# Mutants of a nanobody against a Brachyspira FkbM family methyltransferase

The target was an FkbM family methyltransferase from Brachyspira: MNYIKNINQVKNKNIIDAGGYIGDSAIVFSDYTDKNIYSFEPFLQNYNLMLKTVELNKKNNIIPVNMALGNENKEISIYSNSDTANSGLSVETKQSDINSFENKVKMVTLDSYVKENNIEVGLIKTDLEGFEQSFLKGALETIKEQKPVLIISIYHNYSDFFEIKPMIENLNLGYKFRIIKNRLNKVISETKLLAEIY

The starting nanobody, numbered sequentially along the chain, was: QVQLVESGGGLVQPGGSLRLSCAASGSTSSIALTGWYRQAPGEQRESVASMNQWGNTDYADSVKGRFTISRDNAKNTVALQMNSLKPEDTAVYYCHAYAIIRGRLYSYWGQGTQVTVSS

Computed backbone of the complex, before any changes:
């Protein structure tokens, strides 16, 4: 995380980990704040693994949240047809295929969650498997009011590469943008949009 | 803190049924995930069933279709209905909960209850 110019300003604020998966990234981010990491994972199997990850690593400032982050408060269906590490979120509006399992989960906006829990947000990281734009629509008030550092995955959908930067830029808050590729993972590309005000 | 007390274990014939119950007390509104584990002699403790605060459930493959986890919020109890029991289900069954209390994750275990499936 040395590429973040304002990392020292994050130290006294909370971090939002949108798409926490099994908790591995939250472990890394926990070292960058004296406050909490709110790690959101809607899929129960991943959430269970996240709870075990946090327990085994003794990271007392990670708060696992079994909810989806999106553009409105509602109940949604997610489903998985895999028993492997490929457990990305799949939202379905009609009946599942015979080889898939449907789970109902609570979706909340980040704005409503932050307001209800009185959270001061210094950094928002997303890896939502293509739901980044829906998340951002539910986080606009938090971004406008608190101006956190943003690390947003933009490689899941073609449109994300062209549409996410304007969504933030059009807020006219003074965000500056950089493109980051992370080589710690051997995935073909993990392109991220970094947005900071400095 | 959370305290967990199991009941309902015992001896049963193959093909029979048992219902385990787990009474939770203390900071029960803070429970994020609750469920059942089991441990046979000489084996590792394994997850059997779990339920989150929204009622979503997850089961081990070996018990799917035979076991059902359920919850009574008024009594702060979680139950495991075990049907079509097999000798392989013989184990000590433990109630478990993860709770998030004042932003910290805690793990709580019951003392266990013996289930024996034998002729």
């Amino acid at each position: 995380m040395n590429y973040i110019k304002n990392i020292n300003q994050v130290k006294n604020k909370n971090i939002i980990d949108a798409g926490g998966y099994i908790g591995d990234s939250a472990i890394v981010f926990s070292d960058y704040t004296d406050k909490n990491i709110y790690s959101f994972e809607p899929f129960l199997q991943n959430y269970n693994l996240m709870l075990k990850t946090v327990e085994l690593n003794k990271k007392n400032n990670i708060i696992p949240v079994n909810m989806a982050l999106g553009n409105e408060n509602k109940e949604i269906s997610i489903y998985s047809n895999s028993d492997t590490a490929n457990s990305g979120l799949s939202v379905e509006t009609k009946q599942s295929d015979i080889n898939s399992f449907e789970n109902k989960v609570k979706m909340v906006t980040l704005d409503s969650y932050v307001k209800e829990n009185n959270i001061e947000v210094g950094l928002i990281k997303t890896d939502l498997e293509g739901f980044e734009q829906s998340f951002l629509k539910g986080a606009l008030e938090t971004i406008k009011e608190q101006k956190p550092v943003l690390i947003i995955s933009i490689y899941h959908n073609y449109s994300d590469f062209f549409e996410i930067k304007p969504m933030i830029e059009n807020l006219n808050l003074g965000y500056k943008f950089r493109i980051i590729k992370n080589r710690l993972n051997k995935v073909i590309s993990e392109t991220k949009l970094l947005a900071e005000i400095y | 803190q959370v305290q967990l007390v199991e009941s309902g274990g015992g001896l049963v014939q193959p093909g029979g049924s048992l219902r385990l119950s787990c009474a939770a007390s203390g900071s029960t509104s803070s429970i994020a995930l609750t469920g059942w584990y089991r441990q046979a002699p000489g084996e590792q403790r394994e997850s059997v069933a779990s339920m989150n605060q929204w009622g979503n459930t997850d089961y081990a493959d070996s018990v799917k279709g035979r076991f059902t986890i359920s919850r009574d919020n008024a009594k702060n109890t979680v139950a495991l209905q075990m049907n079509s029991l097999k000798p392989e289900d013989t184990a000590v069954y433990y109630c478990h909960a993860y709770a998030i209390i004042r932003g910290r994750l805690y793990s709580y275990w019951g003392q266990g209850t013996q289930v024996t499936v034998s002729s």

All structures and binding outcomes here were predicted by computation, and none was measured in an assay.

## 1. D58Y

In CDR2, D58 rested against target L44 and hydrogen-bonded to target Q45. With tyrosine there, predicted engagement of the target waned sharply. The mutant could not be placed reliably, perhaps because the ring was too bulky for this spot.

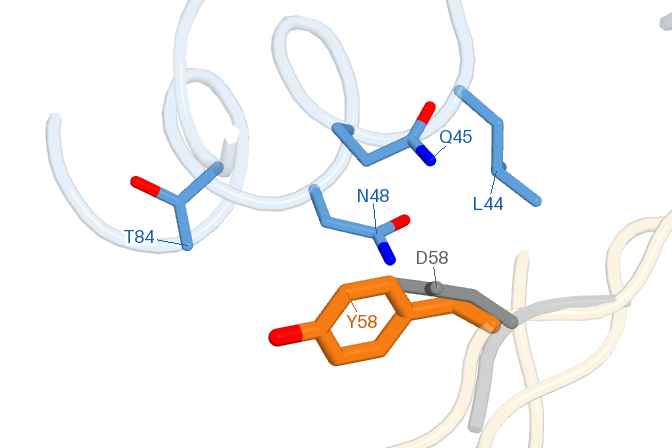
D58Y near target L44, Q45 and N48, with the old side chain gray, the new one orange and target residues blue. Here and below, any dashes link polar atoms that lie close in one sampled model; the description keeps to bonds found in a majority of the models.

## 2. S107K

S107, in CDR3, hydrogen-bonded to target E55. For the S107K mutant, modelled binding deteriorated badly, and no convincing complex emerged. Lysine might seem a natural partner for glutamate, but it was probably too long to reproduce the close hydroxyl contact.

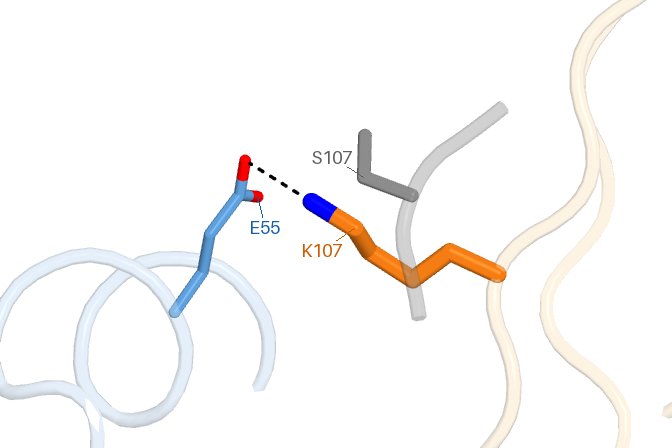
S107K beside target E55.

## 3. L105N

L105, also in CDR3, lay across target helix residues L51, V54 and E55. When asparagine was introduced, the computed verdict was severe impairment. No dependable binding mode remained, suggesting that a polar amide was a poor cover for this largely hydrophobic patch.

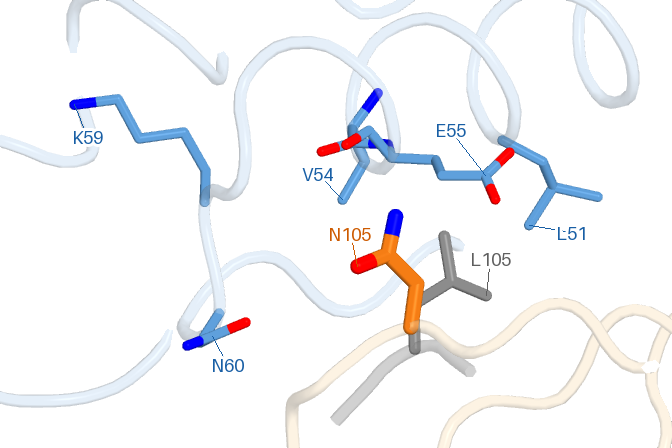
L105N laid onto the template's pose, near target L51, V54 and E55.

## 4. A32V

A32, in CDR1, only grazed target Y47. For A32V, the predicted outcome was a gain of affinity, and this mutant replaced the starting design as the template. Valine brushed target Y47 and L51, while binder R104 picked up a contact with target N60. The extra methyl groups may have helped fill a small hydrophobic gap.

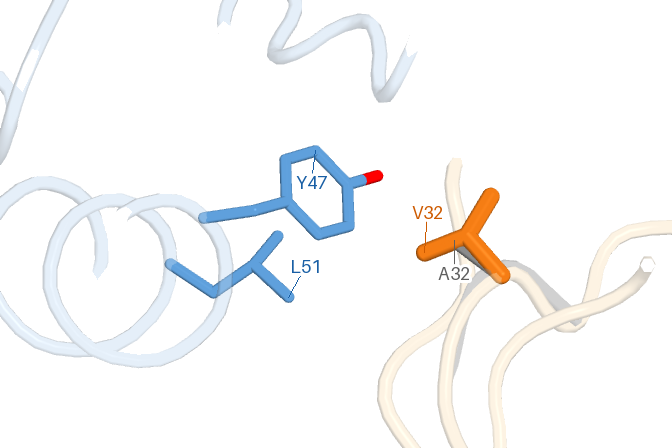
A32V beside target Y47 and L51.

## 5. W54F

In the template, W54 of CDR2 leaned on target N66 and M67. Phenylalanine was predicted to be about neutral for binding and was not kept. It retained only the N66 contact, so the full indole seemed dispensable.

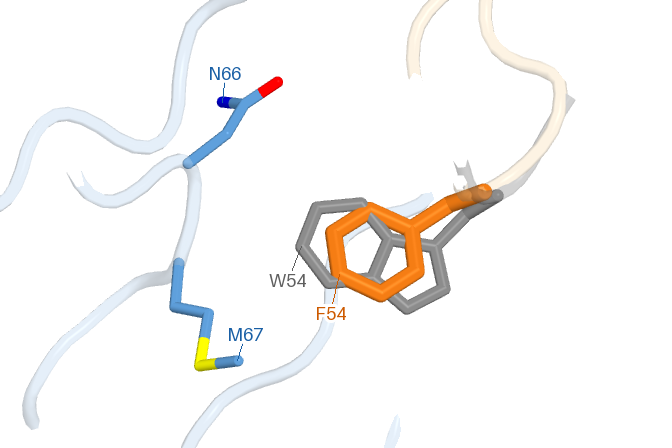
W54F beside target N66 and M67.

## 6. L33P

L33, in CDR1, sat against target N48 and L51. Compared with the template, L33P produced far looser computed binding, with no trustworthy pose. Proline probably cost the leucine's packing and, lacking a backbone NH, may also have disturbed the local fold.

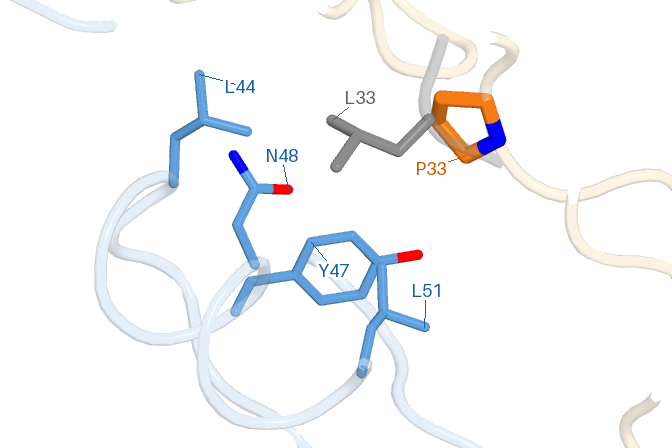
L33P near target L44, Y47, N48 and L51.

## 7. L33W/I100A

This mutant enlarged L33, the partner of target N48 and L51, and shortened I100, which touched target I63 and P64 from CDR3. Predicted engagement fell steeply, leaving the complex ill defined. Crowding by tryptophan or loss of the isoleucine's packing could each have been responsible.

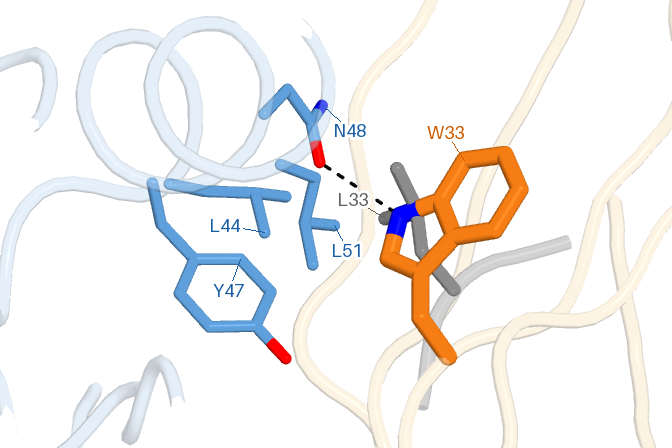
L33W near target L44, Y47, N48 and L51.

## 8. G103L

G103, in CDR3, skimmed target N36, N60, I62 and I63. For G103L, modelled binding improved, and the mutation joined A32V in the template. Leucine settled against target I63, plausibly burying a hydrophobic strand surface that glycine could not cover.

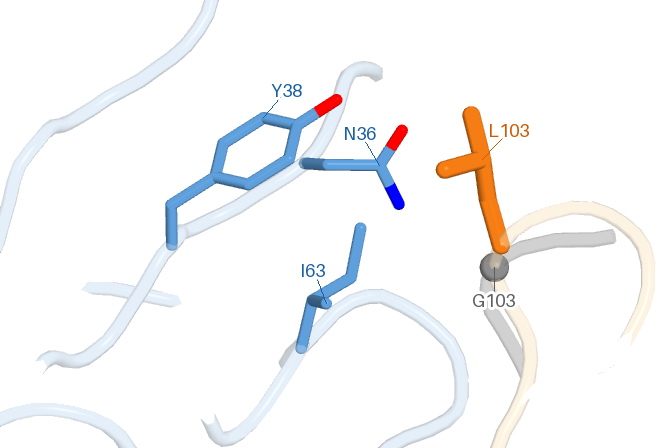
G103L near target N36, Y38 and I63.

## 9. D58V/Y98H

D58 now simply touched target L44, while Y98 of CDR3 lay against target L51 and E55 and hydrogen-bonded to the latter. With D58V/Y98H introduced, the computed verdict was impairment.

Valine touched target L44 and Q45. Histidine kept the L51 contact and the hydrogen bond but no longer packed against E55. Elsewhere, binder I100 lost target P64, and the backbone of binder L103 bonded to target N36. The smaller ring may have covered the helix less well, but neither mutation was tested alone.

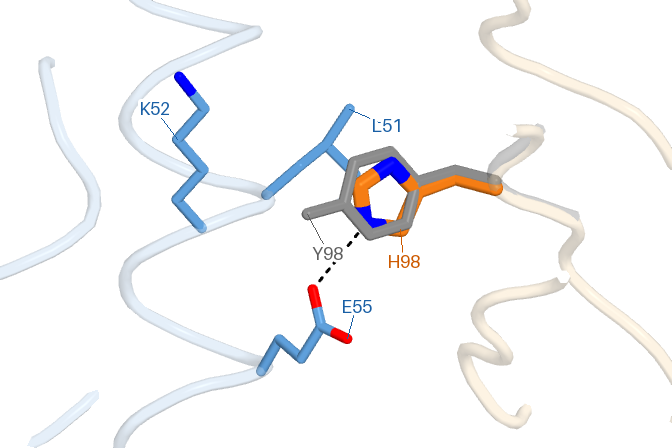
Y98H near target L51, K52 and E55.

## 10. V32T/N56D

V32 lightly touched target Y47 and L51, and N56 of CDR2 met target N103 and hydrogen-bonded to the backbone of target K104. The prediction for the pair was essentially unchanged affinity, so the template stood.

Threonine packed against Y47 and hydrogen-bonded to it. Aspartate lost the backbone bond and merely grazed target L44, K104 and V105. A gain may have offset a loss, or both effects may have been small.

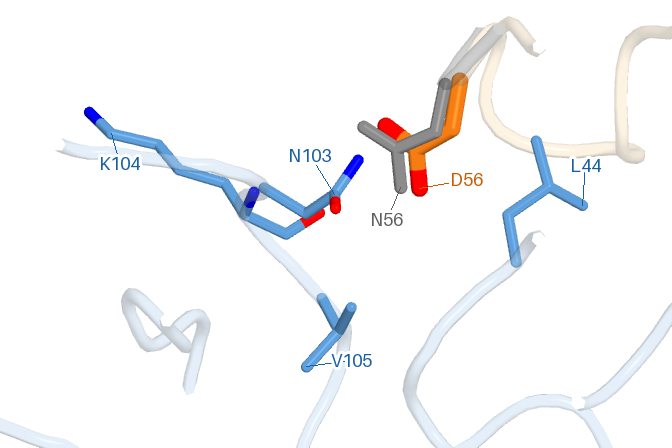
N56D near target L44, N103, K104 and V105.

## 11. W54Y/D58L

In CDR2, W54 now rested on target N66 and K106, and D58 on target L44. Applied together, W54Y/D58L was predicted to benefit binding, and both mutations entered the template.

Tyrosine kept both contacts, added target V105 and hydrogen-bonded to the N66 backbone. Leucine spread over target L44, Q45 and N48. Binder V32 closed onto target L51, although binder S50 lost a hydrogen bond to target N48. The new hydroxyl and the broader aliphatic packing were both plausible contributors, and their shares could not be separated.

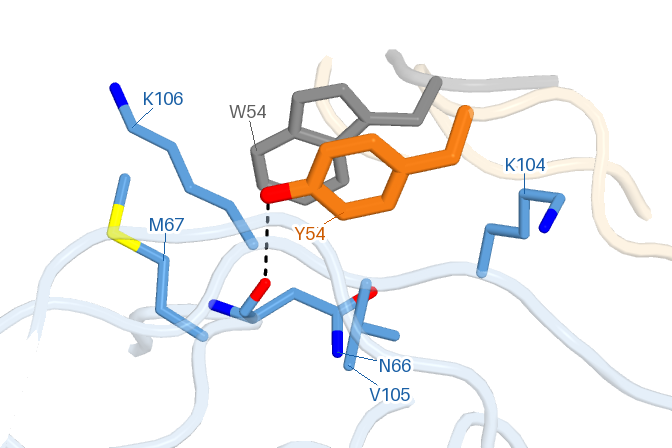
W54Y near target N66, V105 and K106.

## 12. R104Y

R104, in CDR3, lay against target loop residue N60. Relative to the template, R104Y gave looser predicted binding. Tyrosine still touched N60, but binder L103 left target I63 for target N36 and Y38, with a backbone hydrogen bond to N36. The cost may therefore have come from displacing the neighbouring leucine.

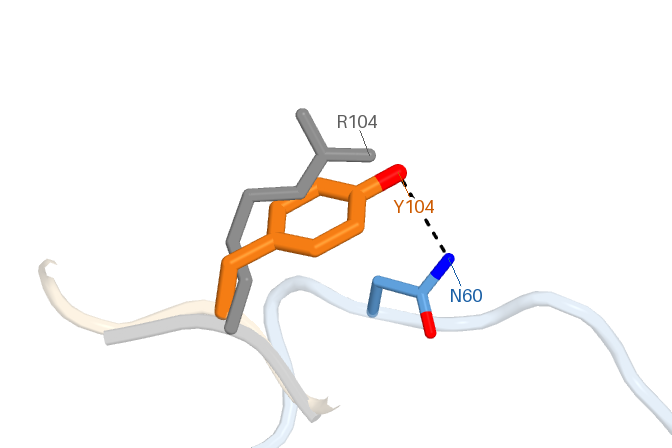
R104Y beside target N60.

## 13. V32E/S107T

V32 was nestled against target Y47 and L51, and S107 hydrogen-bonded to target E55. In the double mutant, modelled engagement waned. Glutamate traded valine's packing for a hydrogen bond to Y47, while threonine kept the E55 bond and added packing there. A charge beside a hydrophobic patch seemed the likelier cause, though the threonine could not be excluded.

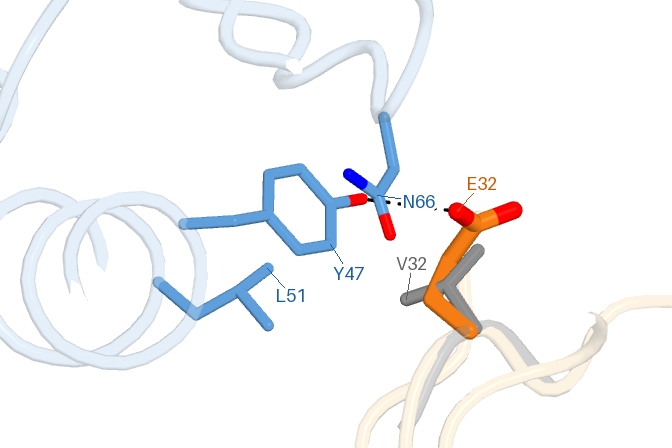
V32E near target Y47, L51 and N66.

## 14. N56V

Binder N56 still touched target N103 and bonded to the backbone of target K104. For N56V, predicted binding deteriorated greatly.

Valine touched only target L44. Binder Y54 lost its hold on target N66, binder V32 came off target L51, and binder D61 approached the like-charged target D83. Since valine's side chain cannot hydrogen-bond, the loss of this anchor, perhaps aggravated by beta branching, may have shifted the whole pose.

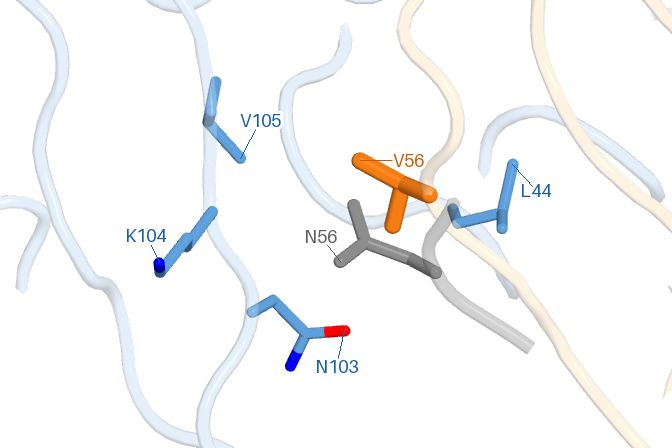
N56V near target L44, N103, K104 and V105.

## 15. N56D/L103G

This mutant altered N56, the partner of target N103 and K104, and restored glycine in place of binder L103, which covered target I63. The computed verdict was impaired binding.

Aspartate only brushed target L44 and K104, and the glycine backbone bonded to target N36. As with N56V, binder Y54 and V32 lost target N66 and L51 respectively, and binder D61 neared target D83. Undoing G103L probably contributed. Aspartate may have too, since it had been tolerated only alongside V32T in an earlier template.

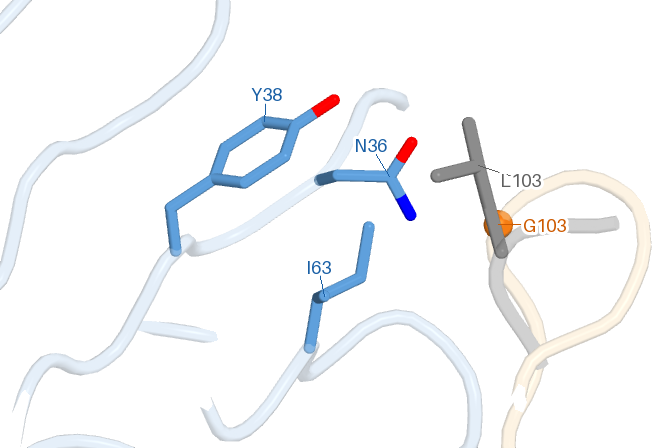
L103G near target N36, Y38 and I63.

## 16. N52F

N52, in CDR2, touched target L44 and hydrogen-bonded to target N66. Against the template, N52F produced far looser predicted binding, and no credible arrangement was found. Phenylalanine could not supply the hydrogen bond and was probably too large for the space.

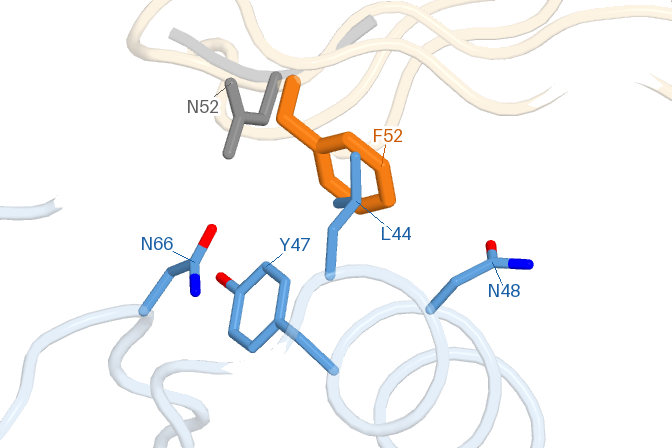
N52F laid onto the template's pose, near target L44, Y47, N48 and N66.

## The best design and what the target favored

The top-ranked variant carried A32V/W54Y/D58L/G103L: QVQLVESGGGLVQPGGSLRLSCAASGSTSSIVLTGWYRQAPGEQRESVASMNQYGNTLYADSVKGRFTISRDNAKNTVALQMNSLKPEDTAVYYCHAYAIIRLRLYSYWGQGTQVTVSS

It was predicted to bind far better than the starting design, with a confidently modelled interface.

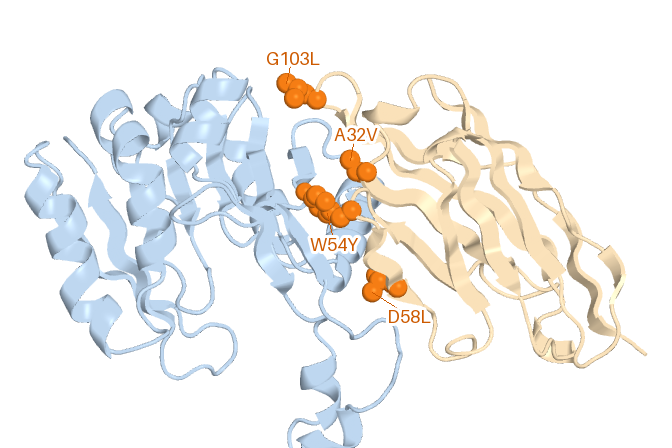
The final complex, with the target pale blue, the binder pale orange and side chains that differ from the start as orange spheres.

The predictions favored hydrophobic cover along the target helix from L44 to E55, supplied by binder V32, L33, L58, Y98 and L105. They also favored aliphatic side chains at binder positions 100 and 103, over the target strand at I63 and P64, with arginine preferred to tyrosine at binder 104.

Around that packing, the preferred hydrogen-bonding groups were uncharged. Binder N52 and N56 reached target N66 and the K104 backbone, and the hydroxyls of binder Y98 and S107 met target E55. Binder position 54 accepted different aromatic rings, with tyrosine adding a backbone bond.

The models argued against bulky aromatics at binder 52 and 58, proline at 33, valine at 56, asparagine at 105 and lysine at 107. Glutamate at 32, tryptophan at 33, histidine at 98 and alanine at 100 were also suspect, though each was seen only in a double mutant.